Interviewer: The target is small ribosomal subunit protein uS17 from Chloroflexota: MTNERRRMIGTVVSARMTKSVVVRVDYTVRHPLYGKVVHRSSKFMAHDPLGCGLGDKVELVESRPLSHSKRWVVEKVLQRGQQVAVSPDAANAGGAP

The starting minibinder is: GKYEEWVRNAPIEEVDESEIDEDLFVMSNERSVYDYFTGNSLTVELFLLEDDDGEFYFKMVMKRSSDSEELKEILDEFIKDFRKQVLKVLN

Folding the sequences together gives this model.
Amino acid sequence: MTNERRRMIGTVVSARMTKSVVVRVDYTVRHPLYGKVVHRSSKFMAHDPLGCGLGDKVELVESRPLSHSKRWVVEKVLQRGQQVAVSPDAANAGGAP
Amino acid sequence: GKYEEWVRNAPIEEVDESEIDEDLFVMSNERSVYDYFTGNSLTVELFLLEDDDGEFYFKMVMKRSSDSEELKEILDEFIKDFRKQVLKVLN
């Protein structure tokens, strides 16, 4: 009986591999030493059973201790990113299916 | 565990971004700083990679405006933070 798994929200920045994506997690860190602006982010390889695309906003969950293969899994897509299908009579016209 | 001493002491090889094999990628940290008054800037990405034999190693890709002591100190802090996070991932 345990459901404590760390979760993170990030954006898919690479989806070129089979069943795996790279997800970037941006941290808003406001530690301005006088006159400095600091930005931080992390990227993680994650197992992608959902078929995410570039730019998708996703929620990652920490996998149980897998010794050497997978550390994070995409649990759900929170928001779809950019779509490639852009044409004059695309589905966005509302007349398609 | 097995990786604690290694993580603390493992060398980090500076390479060009083209030398990073995404297929071997486990995680990375990216940090950037820009000093508004001096114009000094540093962007670094620190990578944890795993080869086909399951051996871990580190690489970094770095871009900096100068060799200033300030940027060297900031880089040292980024590296220390990266090693701590890697230890959590591997343990």

Designer: None of these binders has been made or tested, so all structures and binding effects are predictions.

Interviewer: What do F25W, N29D and E45K do to the binder in the first trial?

Designer: They bring a large predicted loss, so the starting sequence remains the working design. Before, the binder's F25 rests against the target's V22, K43, F44 and M45, its N29 hydrogen-bonds to target S42, and its E45 forms a salt bridge with target K43. The variant has no reliable pose. Charge reversal beside K43 and a bulkier ring are both plausible causes.

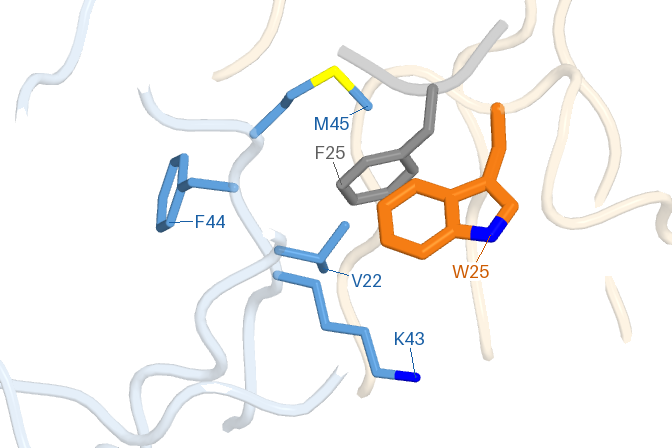
F25W beside V22, K43, F44 and M45, with the old side chain gray, the new one orange and target residues blue. Dashes in these pictures mark polar contacts in a single prediction; a bond that most other predictions lack is treated as absent in the text.

Interviewer: And I74Y, in the binder's second helix?

Designer: That is a predicted gain, and it enters the working design. Isoleucine only grazes the target's K36, while tyrosine packs against it. The longer ring probably reaches the hydrocarbon part of the lysine better.

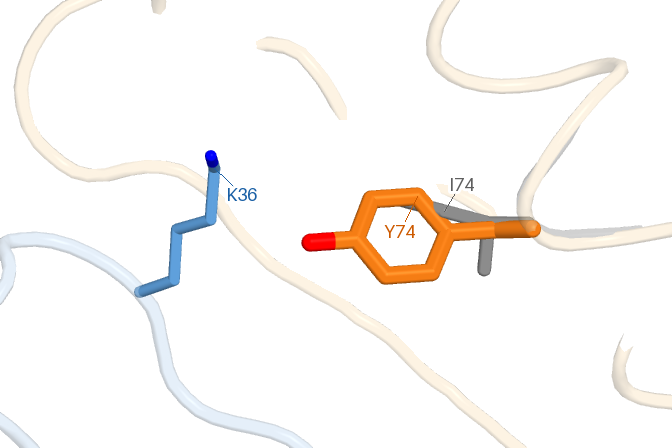
I74Y next to target K36.

Interviewer: What about S28D, in its first strand?

Designer: The calculation disfavors it, so serine stays. Aspartate keeps the backbone hydrogen bond to target K43 and adds a salt bridge there, while binder E50 gains one with target R71. But binder E22 loses its hydrogen bond to target S14, and binder F25 its packing on K43. The new pairs apparently don't repay that disruption.

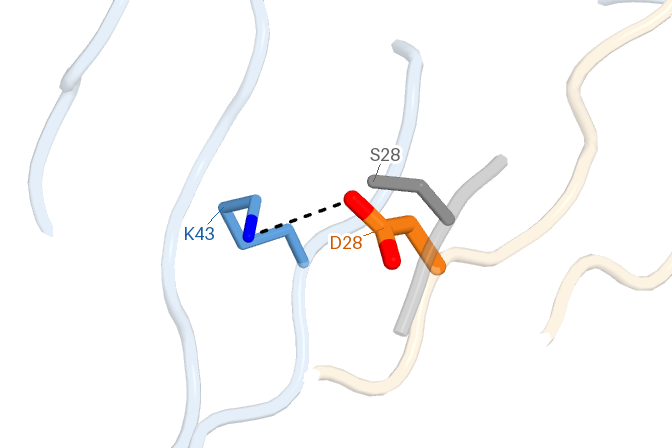
S28D next to target K43.

Interviewer: How do E30D, S32L and L90Y fare?

Designer: They give a large predicted loss and are dropped. Positions 30 and 32 keep their backbone bonds to target S41 and H39. D30 adds hydrogen bonds to S41 as binder R31 loses one, and Y90 packs against target R71. These contacts don't explain such a fall.

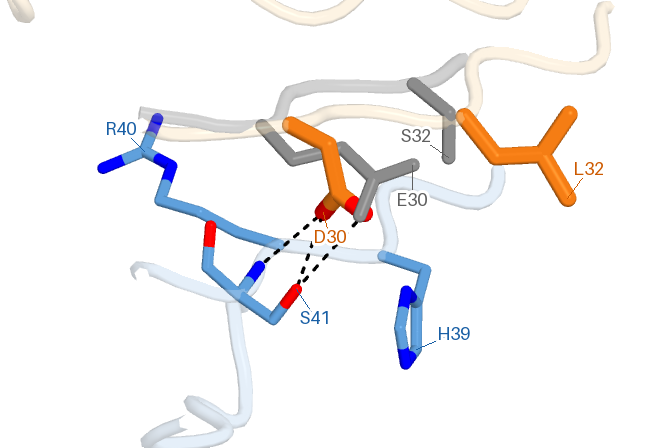
E30D and S32L with target H39, R40 and S41.

Interviewer: Next, E30I, R31L, S32E and F37K?

Designer: This set is favored by the calculation and carried forward. I30 adds packing against target K43. L31 still lies against target R40 but removes a positive charge beside it, and binder D81 now pairs with that arginine. E32 keeps the backbone bond, while K37 gives up most of phenylalanine's contact with target Y34 and G35. Better packing and less repulsion may both help, though neither is isolated.

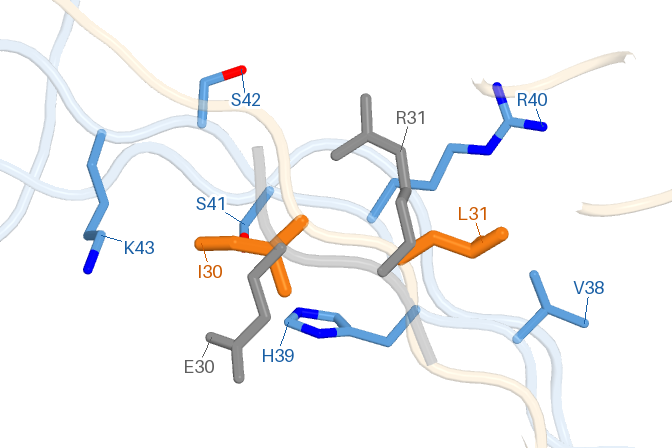
E30I and R31L along target V38 to K43.

Interviewer: What follows from D16K, N29D, I30E and Y74V?

Designer: A predicted loss, leaving the working design as it is. Position 16 has no lasting target contact, and D29 still bonds to target S42. E30 loses the packing on target K43, and the small V74 no longer reaches target V38 as tyrosine does. Those lost nonpolar contacts are the likelier causes.

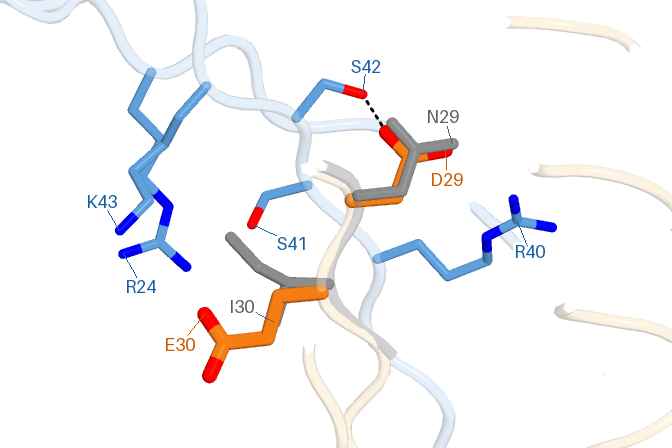
I30E and N29D near target R40, S41, S42 and K43.

Interviewer: And F25Q, M27L, E32R and E77P?

Designer: The calculation strongly disfavors them, and none is kept. No dependable pose emerges. Glutamine puts a polar group where F25 meets target V22, and leucine reshapes the side chain against target F44. Arginine adds positive charge near a basic strand, and proline may break the binder's second helix. Any could contribute.

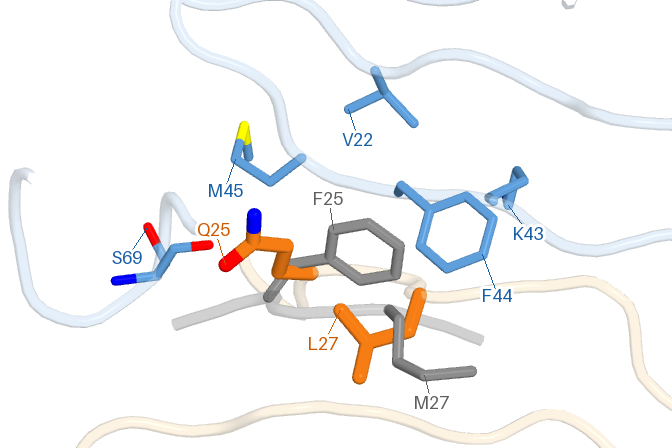
F25Q and M27L, laid onto the earlier design's pose, near target V22, K43, F44 and M45.

Interviewer: What happens with V26L, L31Y, E32D and F56L?

Designer: They are set aside after a predicted loss. L26 newly packs against target H68 and S69, and L56 against H68. Y31 keeps the contact with target R40, and the backbone bonds persist. The added contacts leave the loss unexplained.

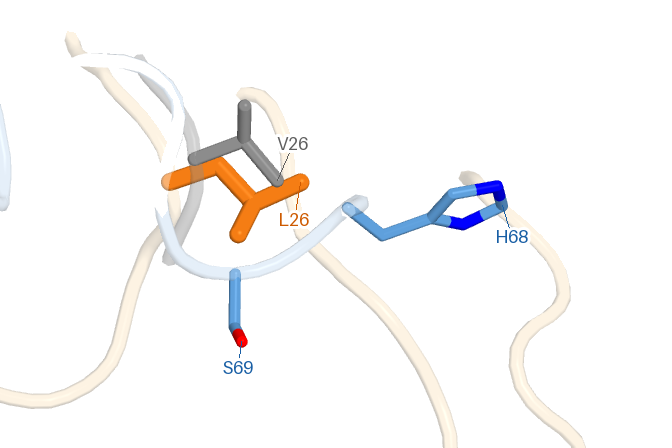
V26L beside target H68 and S69.

Interviewer: How about D23S, F25L and S65P, all in binder loops?

Designer: They bring a predicted gain and join the working design. L25 keeps only target V22 of phenylalanine's partners, S23 brushes target M17 and M45, and P65 makes no lasting contact. Binder L71 gains packing on target K36, while binder L31 eases off target R40. Proline might stiffen its loop, but the contacts offer no clear reason.

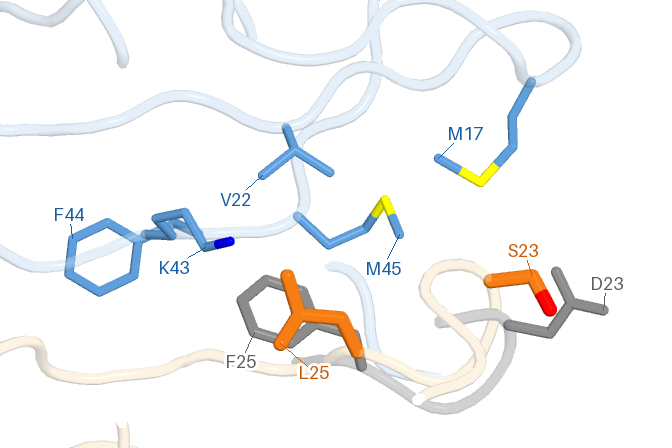
F25L and D23S near target M17, V22, K43, F44 and M45.

Interviewer: Then L25I, I30V, Y36K and D81N?

Designer: The predicted loss is large, so all are discarded. I25 leaves target V22, the shorter V30 misses target K43, and the new lysine at 36 loses tyrosine's packing on target V37. Neutral N81 gives up the salt bridge to target R40. Weakening so many sites together probably explains it.

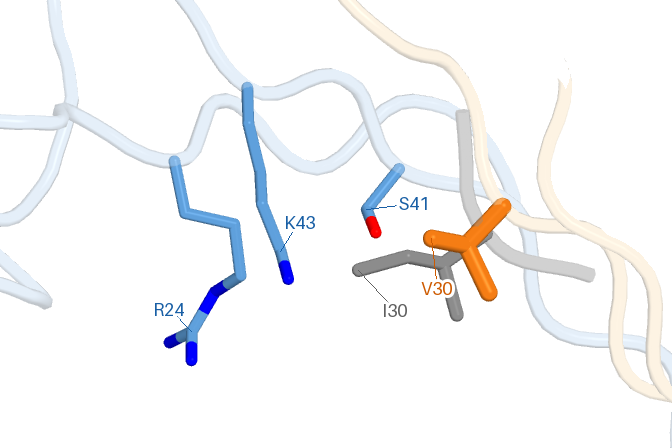
I30V near target R24, S41 and K43.

Interviewer: What do L31F, D35N and L90I do?

Designer: The prediction is essentially unchanged, and the working design stands. N35 still packs against target K36 but loses the salt bridge. F31 packs against target R40, and binder E50 and F56 gain contacts with target R71, which I90 skims. These shifts may cancel.

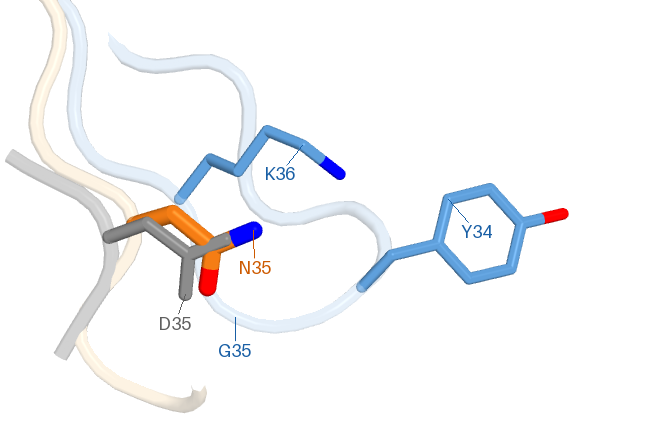
D35N beside target Y34, G35 and K36.

Interviewer: And N29F, K37M and Q85N?

Designer: They are disfavored by the calculation and left out. F29 trades a hydrogen bond to target S42 for packing, M37 loosens the contact with target Y34 and G35, and N85 loses a light touch on S42 and F44. The serine's hydroxyl may prefer a polar partner.

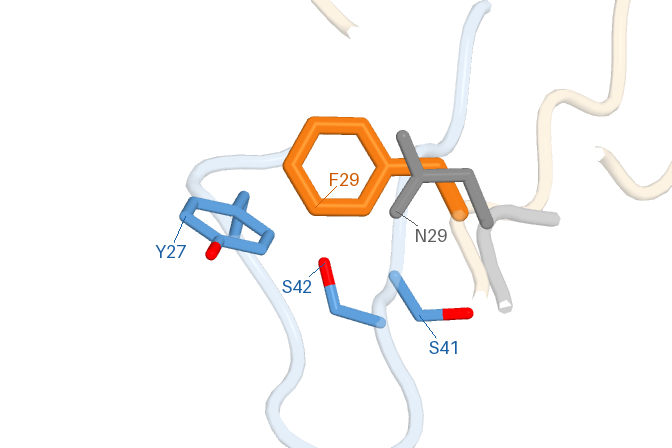
N29F near target Y27, S41 and S42.

Interviewer: Suppose L25F, I30E, K37F and Y74V go in together?

Designer: That is a predicted loss, and they aren't adopted. F25 regains its broad contact, and F37 packs on target Y34 and G35 as lysine does. But E30 loses target K43 packing, and V74 loses target K36 and V38. The same pair appears in an earlier loss, which suggests I30, Y74 or both matter.

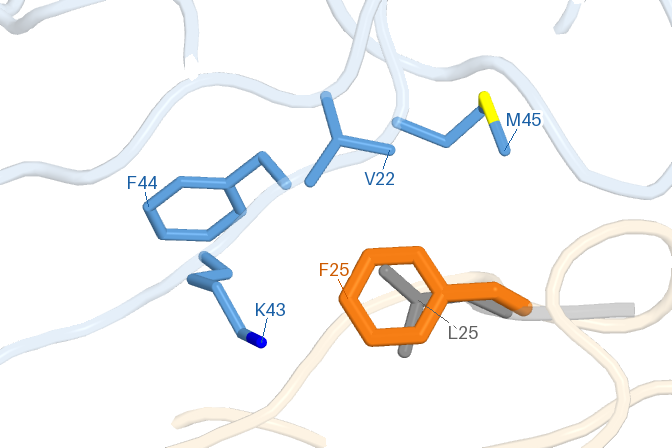
L25F against target V22, K43, F44 and M45.

Interviewer: What about M27K, L31F and D35V?

Designer: Strongly disfavored by the calculation, they go no further. The pose becomes unreliable. Lysine puts a charge where methionine meets target F44, and valine cannot form the salt bridge to target K36. L31F and losing that bridge were tolerated together earlier, so M27K is the main suspect, though valine could also be responsible.

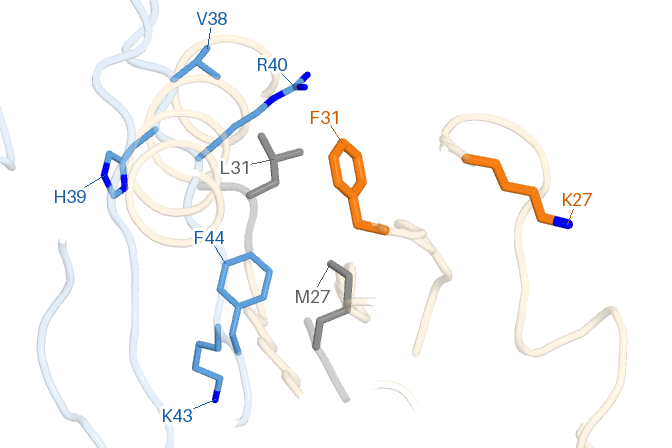
M27K and L31F, laid onto the earlier design's pose, near target V38, H39, R40, K43 and F44.

Interviewer: How do M27I, D81M and Q85H compare?

Designer: They give a predicted loss and aren't retained. I27 still packs on target F44, joined by H85. M81 swaps the salt bridge with target R40 for packing, and binder V89 loses a backbone bond to target R71. The arginine may be better served by an acid.

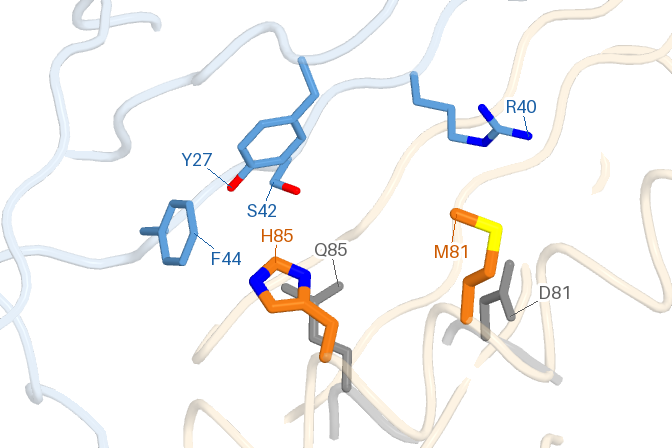
Q85H and D81M near target Y27, R40, S42 and F44.

Interviewer: And Y34H alone?

Designer: There is no appreciable predicted change, so tyrosine stays. Both residues bond to target V37 through the backbone, which probably makes the choice of ring unimportant.

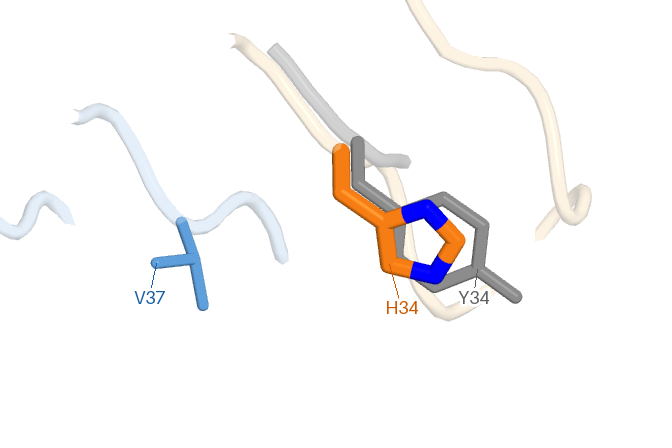
Y34H beside target V37.

Interviewer: What of V26L, I30E, E32D and E45D?

Designer: The calculation disfavors them, and the working design holds. L26 adds packing on target S69, and D32 keeps its backbone bond. However, target K43 loses both I30's packing and E45's salt bridge, presumably because aspartate is too short for the latter.

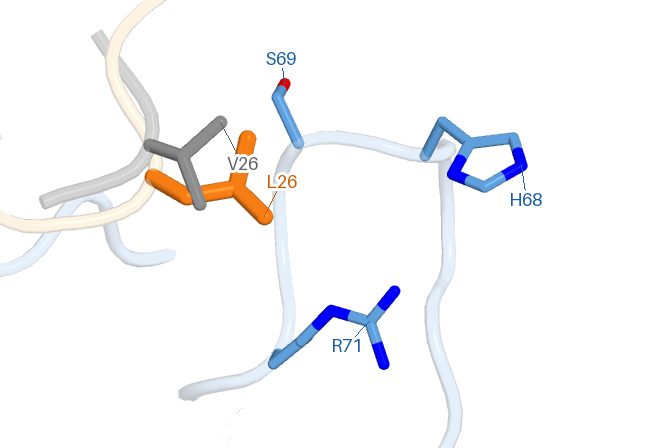
V26L near target H68, S69 and R71.

Interviewer: Which design comes out best?

Designer: The one carrying D23S, F25L, E30I, R31L, S32E, F37K, S65P and I74Y, a large predicted gain over the start with a confidently modelled interface: GKYEEWVRNAPIEEVDESEIDESLLVMSNILEVYDYKTGNSLTVELFLLEDDDGEFYFKMVMKRPSDSEELKEYLDEFIKDFRKQVLKVLN

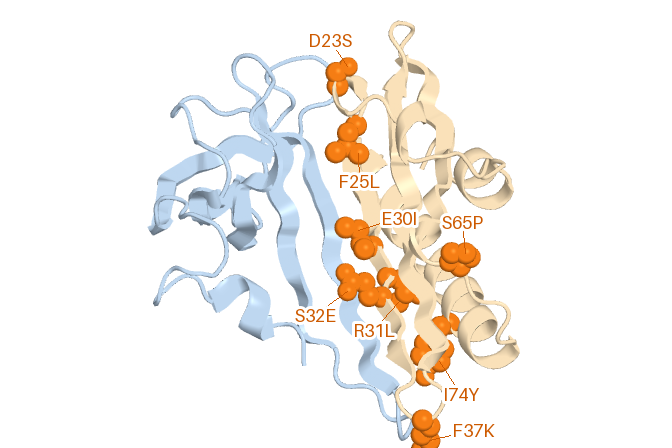
The final complex, with the target pale blue, the binder pale orange and side chains that differ from the start as orange spheres.

Interviewer: What does this target want from a binder?

Designer: The predictions favor a strand paired along the target's G35 to M45, through the backbones of binder positions 26, 28, 30, 32, 34 and 36. Around it they favor nonpolar packing: binder L25 on target V22, M27 on F44, I30 on K43, and Y74 on K36 and V38. Binder N29 offers target S42 a polar partner. The target's positive charges are met by binder acids, E22 at R16, D35 and E70 at K36, E45 at K43, and D81 at R40, with binder position 31 uncharged.

They disfavor aspartate at binder position 28, and sets that shorten or charge 30, shrink 74, replace M27, or remove the salt bridges from 45 or 81. Only I74Y is a predicted gain in isolation, so most of these preferences are inferred from grouped changes.